A nanobody against a Planctomycetota glutaredoxin family protein

An exposed strand beside a helix poses a mixed problem in recognition. The strand offers backbone hydrogen bonds that demand close alignment, while the surrounding side chains, some oily and some charged, each need a partner that repays the loss of water. Here a nanobody faced such a site on a glutaredoxin family protein from Planctomycetota. All structures and binding outcomes described were computed, and none was measured.

Target sequence: MLGFGRSAGRQVEVFSREGCHLCEEVLATLARYRRRHRLEITVHDINSNPVWLENYHDKIPVVRIDGRDRFFGQVDEVLLRRVLDPGS

Starting nanobody: QVQLVESGGGSVQAGGSLRLSCAASGSTSSIKQMGWFRQAPGKEREGVAALQTDTLIKYYANSVKGRFTVSLDNAKNTVYLQMNSLKPEDTALYYCAAWRTPTGTLKPSEEIAYWGQGTQVTVSA

Predicted starting complex, target first:
């Protein structure tokens, strides 16, 4: 069972805003897992969307993985690794 | 000392696709972010998509999310914009841009060190 289906990329979205130091820390953490887990990391500025601003202004950084919000405020790397490795 | 050359523009019907390319040459190791802006007649230049060259972290304007994809070929120092499900409102002159700092923003600013000459995209109804 080596390989093909396991190499599919993971979609990671980070809800953020300018000047958010916690958001910068989360992005640096996610970048360390990028190659191993083939993460496609996209940043969303919550100030660009009124719905995001209303929903997330007090929760950023929000990390959405494959369409589901998984982390708020910080990323616990133990939990991150479990989310990224579904076969464990 | 960095030159940006765009290609891939053209005319297409609504619903169609185009792929833009921007090849960077010269002192390319100084480039930390690359991306795309566009300007329609009578409108301000606006950011479309960008990526940080080291981390491949990507940024998109709300109007293009789900339709456009930015990507980088590091071996060729070339950034691409894959444009799918094109709409007439995507009609614009598209510019490649490069930053010497990883700003994480799509706003035009003095931080943008280099611009391409632009390539026209026209989407007919």

Residues are numbered sequentially along each chain, without an antibody numbering scheme. At the start, the binder's CDR2 loop, which includes Thr55 through Tyr59, lay along the target's strand at Glu40 to Val43 and against its helix at Leu27, Ala31 and Arg34. In the binder's framework, Tyr60, Asn62 and Lys65 met target Thr42, Ser48 and His44, respectively. Each mutant was made from the baseline, the best design up to that point, and compared with it.

1. For Leu56Ser with Ile57Leu, the predicted binding verdict was strongly unfavorable. In the baseline, binder Leu56 rested against target Arg34, and Ile57 against target Leu27 and Ile41. Serine removed nonpolar surface and leucine shifted a branch point, so either could have loosened the fit. The mutant could not be placed reliably on the target.

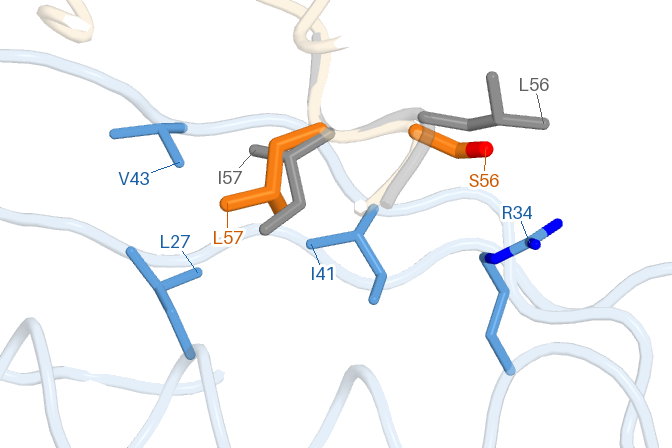
Leu56Ser and Ile57Leu are laid onto the earlier pose near target Leu27, Arg34, Ile41 and Val43, with old side chains gray, new ones orange and target residues blue. In every panel, a dashed line is a polar contact in that particular model; some don't hold up in repeat predictions, and the text doesn't count them.

2. Asp54Trp and Lys58Ile came next, and the verdict was a large predicted loss. Binder Asp54 only grazed target Arg34, but Lys58 formed a salt bridge with target Glu40 and backbone hydrogen bonds with Ile41 and Val43. Isoleucine could not supply that charge pair. With no dependable pose, however, its effect could not be separated from the tryptophan's.

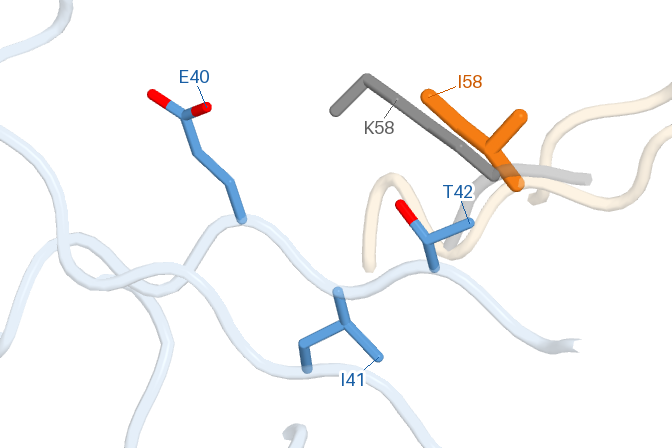
Lys58Ile is shown with target Glu40, Ile41 and Thr42.

3. When Thr55Asn and Tyr59Asp were introduced, predicted binding declined sharply. Binder Thr55 had sat against target Ala31, with a backbone hydrogen bond to Arg34, while Tyr59 covered target Val43. Both replacements were more polar and plausibly poorer partners for these nonpolar groups, although no trustworthy pose emerged to show it.

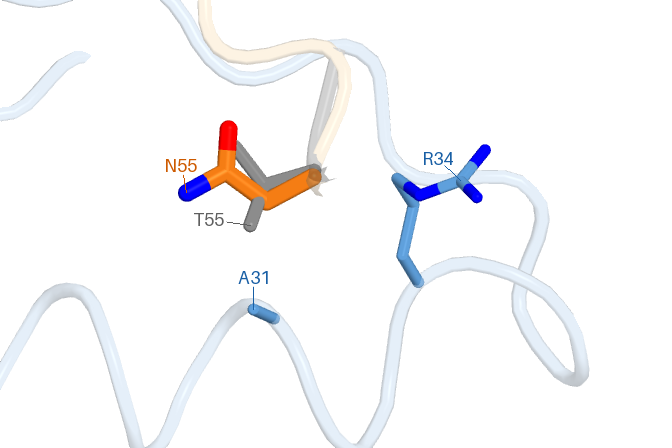
Thr55Asn is laid onto the earlier pose beside target Ala31 and Arg34.

4. The Gln52Arg mutant was predicted to bind more tightly than the baseline. Glutamine at this CDR2 position had made no lasting contact, whereas arginine formed a salt bridge with Glu24 on the target's helix. Its greater reach and positive charge probably explained the gain. The edit was carried forward.

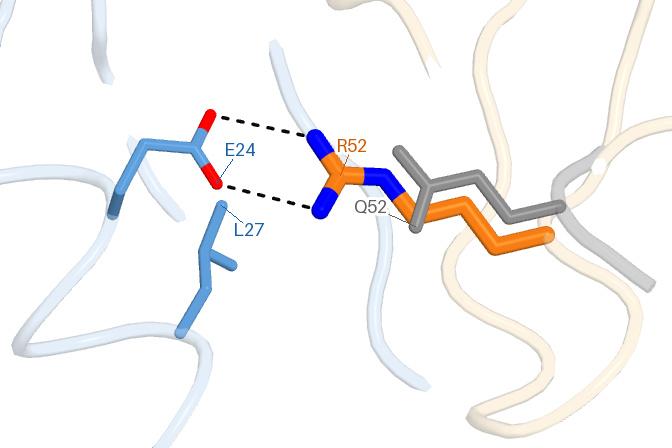
Gln52Arg is shown with target Glu24 and Leu27.

5. For Arg52Gln with Glu110Arg, the computed verdict was unfavorable. Restoring glutamine removed the bridge to target Glu24, and binder position 110, in CDR3, had no persistent contact with either side chain. The result agreed with the previous mutant and suggested that an arginine placed elsewhere did not substitute for that charge pair.

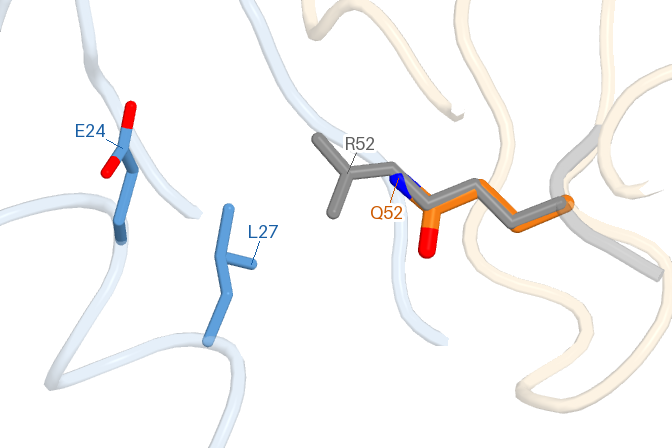
Arg52Gln is shown with target Glu24 and Leu27.

6. Lys58Glu with Tyr59Trp produced a large predicted loss. The baseline's Lys58 was paired through its backbone with target Ile41 and Val43, and Tyr59 lay on Val43. The mutant had no reliable pose. Reversing a charge near target Glu40 may have caused repulsion, and the larger ring may have fitted poorly.

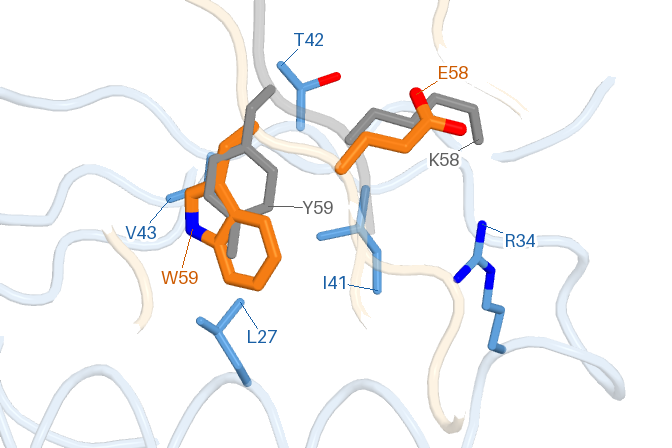
Lys58Glu and Tyr59Trp are shown with target Leu27, Arg34, Ile41, Thr42 and Val43.

7. When Arg52Glu and Thr55Val entered the baseline, modelled binding fell steeply, and the binder's placement became uncertain. An acid now replaced the partner of target Glu24, making repulsion a reasonable explanation. Valine preserved threonine's shape at the position facing target Ala31 but lacked its hydroxyl, and its contribution remained unknown.

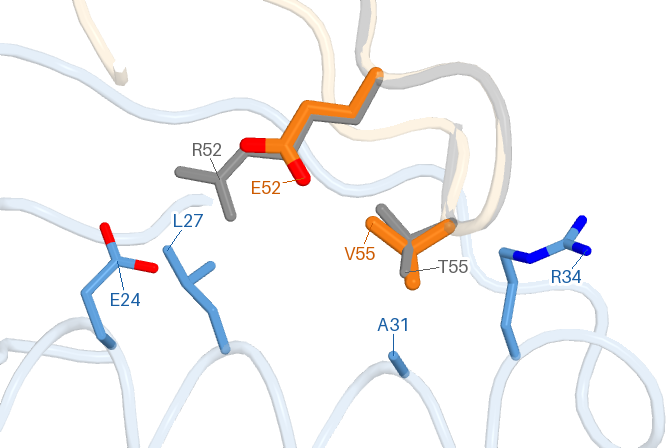
Arg52Glu and Thr55Val are laid onto the earlier pose near target Glu24, Leu27, Ala31 and Arg34.

8. The mutant carrying Arg100Trp and Gly104Phe was expected to bind less tightly than the baseline. Neither CDR3 position held a consistent contact before or after, so the added rings found no lasting partner. The contacts did not explain the decline.

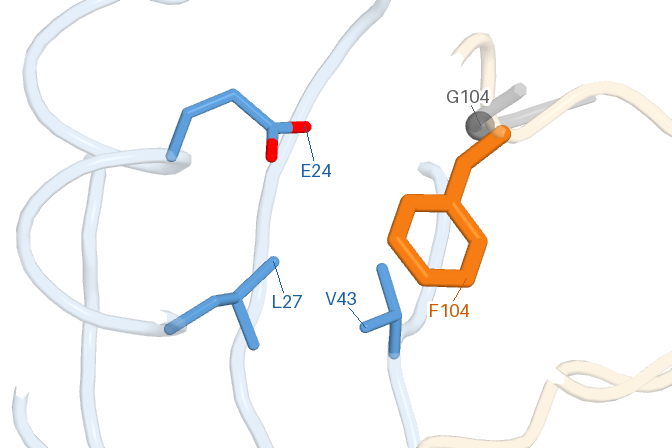
Gly104Phe is shown with target Glu24, Leu27 and Val43.

9. For Arg52Trp with Tyr59Glu, the predicted verdict was strongly unfavorable. Binder Trp52 lay against target Leu27 but gave up the salt bridge to Glu24. Binder Glu59 merely brushed target Val43 and Asp45, where tyrosine had covered the valine. The new nonpolar contact apparently could not offset those two losses and the approach of one acid to another.

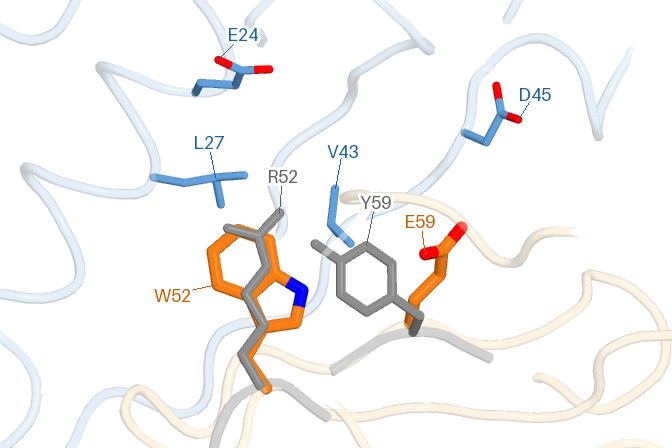
Arg52Trp and Tyr59Glu are shown with target Glu24, Leu27, Val43 and Asp45.

10. Arg52Met and Thr55Asp together brought a large computed loss. Methionine, long but uncharged, lost the bridge to target Glu24 and found nothing in its place. Binder Asp55 kept threonine's contact with target Ala31 and the backbone bond to Arg34. The missing bridge probably mattered, though a carboxylate against alanine may have added a cost.

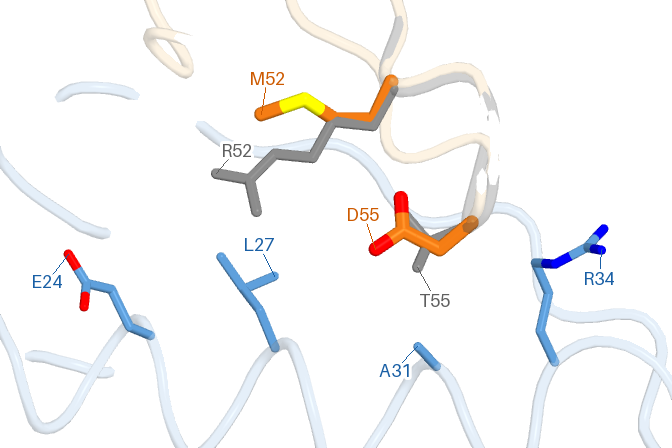
Arg52Met and Thr55Asp are shown with target Glu24, Leu27, Ala31 and Arg34.

11. When Ile57Trp and Tyr59Ile were introduced, predicted binding dropped sharply. These binder positions had covered the nonpolar patch of target Leu27, Ile41 and Val43, and the mutant yielded no credible pose. Both replacements were hydrophobic, which suggested that size and shape also mattered at one or both positions.

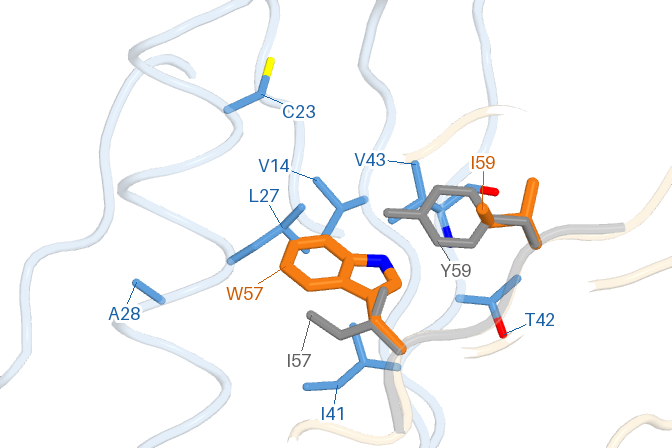
Ile57Trp and Tyr59Ile are laid onto the earlier pose near target Leu27, Ile41, Val43 and their neighbors.

12. The Lys58Ser mutant was predicted to bind far less tightly than the baseline. Serine kept the backbone pairing with target Ile41 and Val43, and even added hydrogen bonds to the Ile41 backbone and to Thr42. The contacts alone therefore did not explain the loss. Lysine's length or its charge near target Glu40 may have mattered, although their salt bridge was not evident in this baseline.

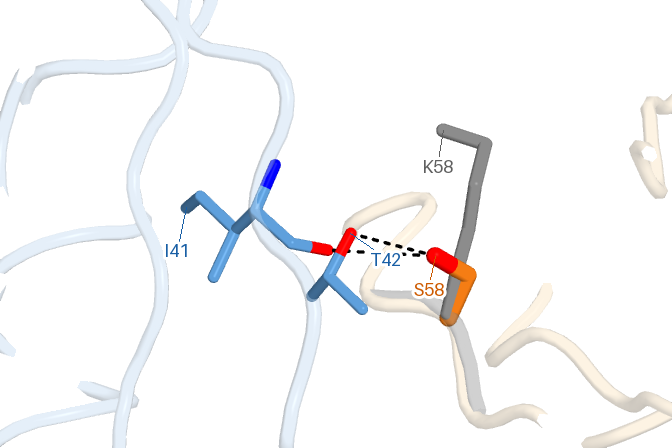
Lys58Ser is shown with target Ile41 and Thr42.

13. For Asp54Gln with Lys58Asp, the modelled verdict was strongly unfavorable, and no pose could be trusted. Binder Asp54 had been marginal to target Arg34, whereas Lys58 sat at the center of the strand pairing. Every replacement of that lysine had removed its positive charge and accompanied a large loss, making it the likelier cause.

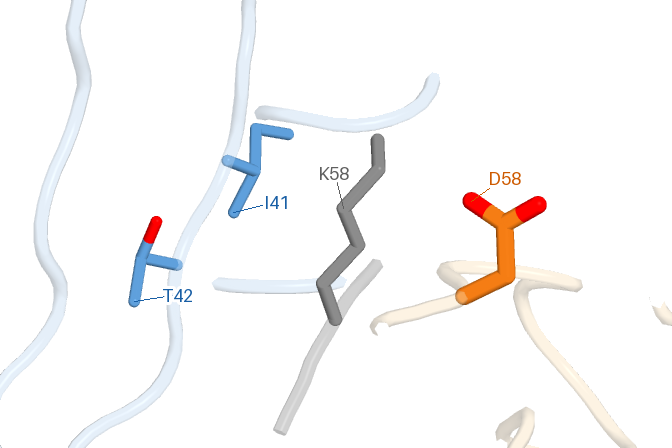
Lys58Asp is shown with target Ile41 and Thr42.

14. Asp54Tyr with Leu56Phe received a neutral predicted verdict. Binder Tyr54 lost aspartate's glancing contact with target Arg34, while Phe56 leaned on that arginine as leucine had. Arginine's long chain and flat tip can accommodate either aliphatic or aromatic partners, which may explain the tolerance. The baseline was retained.

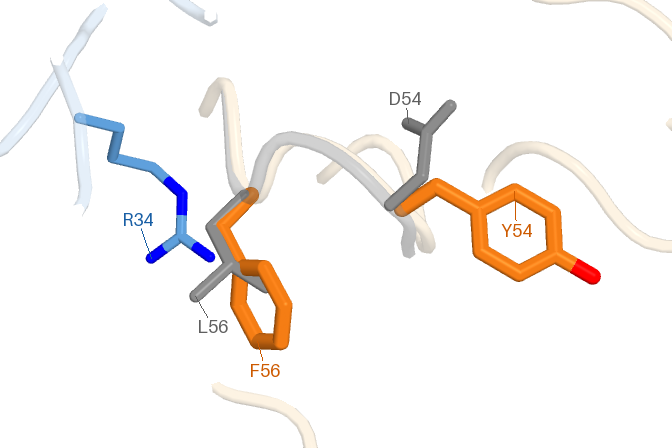
Asp54Tyr and Leu56Phe are shown with target Arg34.

15. When Asp54Glu and Pro108Arg were introduced, predicted binding improved. Binder Glu54 only skimmed target Arg34, as aspartate had, and CDR3 position 108 stayed without a regular partner. No new contact accounted for the gain, although replacing proline could have altered the loop's shape. Both edits were carried forward.

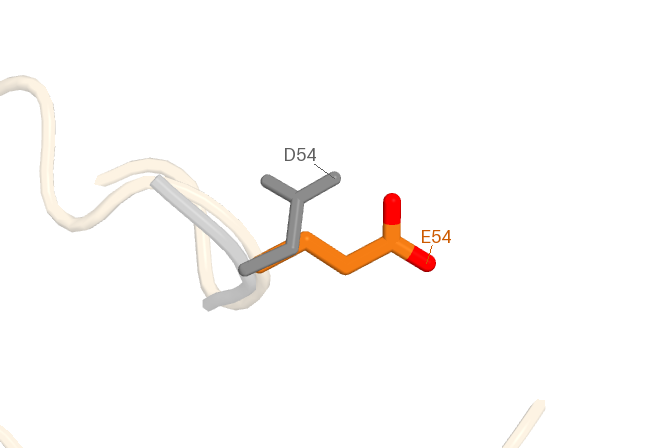
Asp54Glu is shown, with no target residue close enough to be drawn.

16. The mutant with Gln33Lys and Lys107Arg was expected to bind more tightly than the baseline. Position 33, in CDR1, made no stable contact either way. In CDR3, Lys107 had formed a salt bridge with target Glu18, whereas Arg107 only brushed target Asp45. However, binder Thr103 now settled against target Glu24, and Thr105 hydrogen-bonded to Glu18 through both backbone and side chain. These contacts plausibly outweighed the lost bridge, though neither edit could be credited alone. Both were kept.

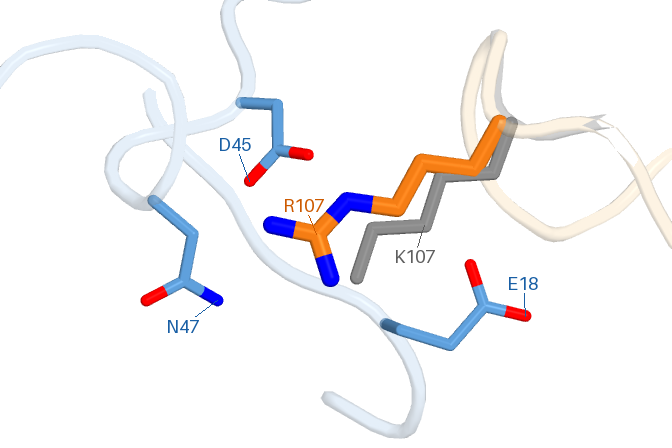
Lys107Arg is shown with target Glu18, Asp45 and Asn47.

17. For Thr105Ser with Glu111Ser, the computed binding verdict was neutral. Binder Ser105 preserved the hydrogen bonds and packing with target Glu18 but lost threonine's contact with Asp45. Position 111 had no steady partner in either form. The hydroxyl and backbone thus seemed more useful than threonine's methyl group. The baseline stood.

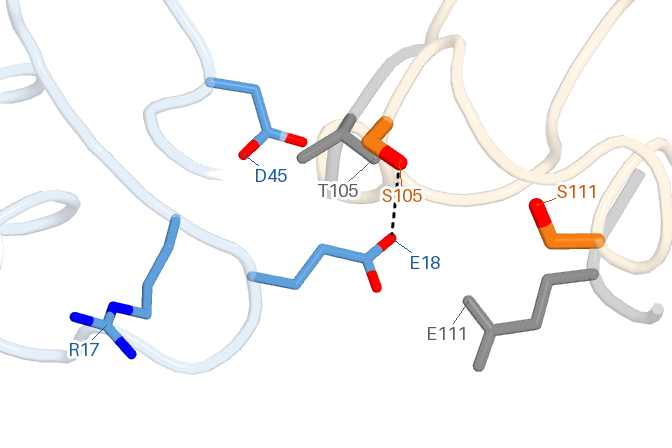
Thr105Ser and Glu111Ser are shown with target Arg17, Glu18 and Asp45.

18. Ile57Thr gave a loss in predicted binding. Isoleucine had spanned target Leu27 on the helix and Ile41 on the strand, while the shorter, more polar threonine reached only Ile41. This single edit suggested that the position needed enough hydrocarbon to join the two surfaces.

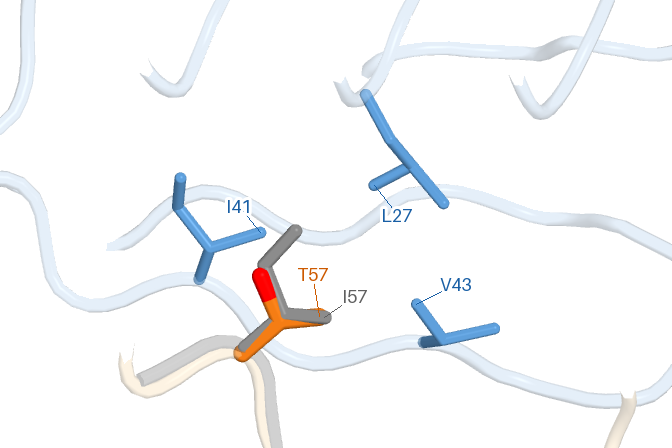
Ile57Thr is shown with target Leu27, Ile41 and Val43.

The best design overall was mutant 16, carrying Gln33Lys, Gln52Arg, Asp54Glu, Lys107Arg and Pro108Arg. Its interface was modelled with confidence, and it was predicted to bind far better than the starting nanobody.

Final nanobody: QVQLVESGGGSVQAGGSLRLSCAASGSTSSIKKMGWFRQAPGKEREGVAALRTETLIKYYANSVKGRFTVSLDNAKNTVYLQMNSLKPEDTALYYCAAWRTPTGTLRRSEEIAYWGQGTQVTVSA

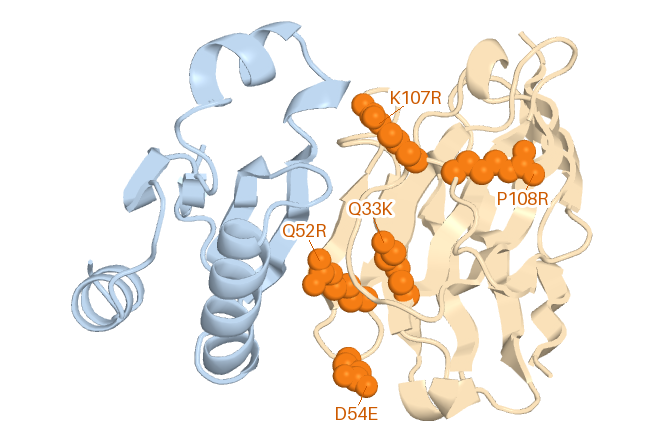
The whole final complex is shown with the target pale blue, the binder pale orange and the side chains that differ from the start as orange spheres.

The predictions favored a binder whose CDR2 backbone paired with target Ile41 and Val43, with long positive side chains facing two acids: Arg52 at target Glu24, and Lys58 at Glu40, a bridge present in the final complex. They also favored fitted nonpolar contacts, above all Ile57 across target Leu27 and Ile41. Thr55 on target Ala31 and Tyr59 on Val43 appeared worth keeping, though neither was edited alone, and leucine or phenylalanine at position 56 suited target Arg34.

At the margins, the favored design placed Thr103 against target Glu24 and a small hydroxyl side chain at position 105 against Glu18. Framework Asn62 and Lys65 kept their hydrogen bonds to target Ser48 and His44, but were never varied. The predictions argued against neutral or acidic residues at binder positions 52 and 58, a smaller polar residue at 57, acids at 59, and added aromatic bulk in CDR3 with no partner to receive it.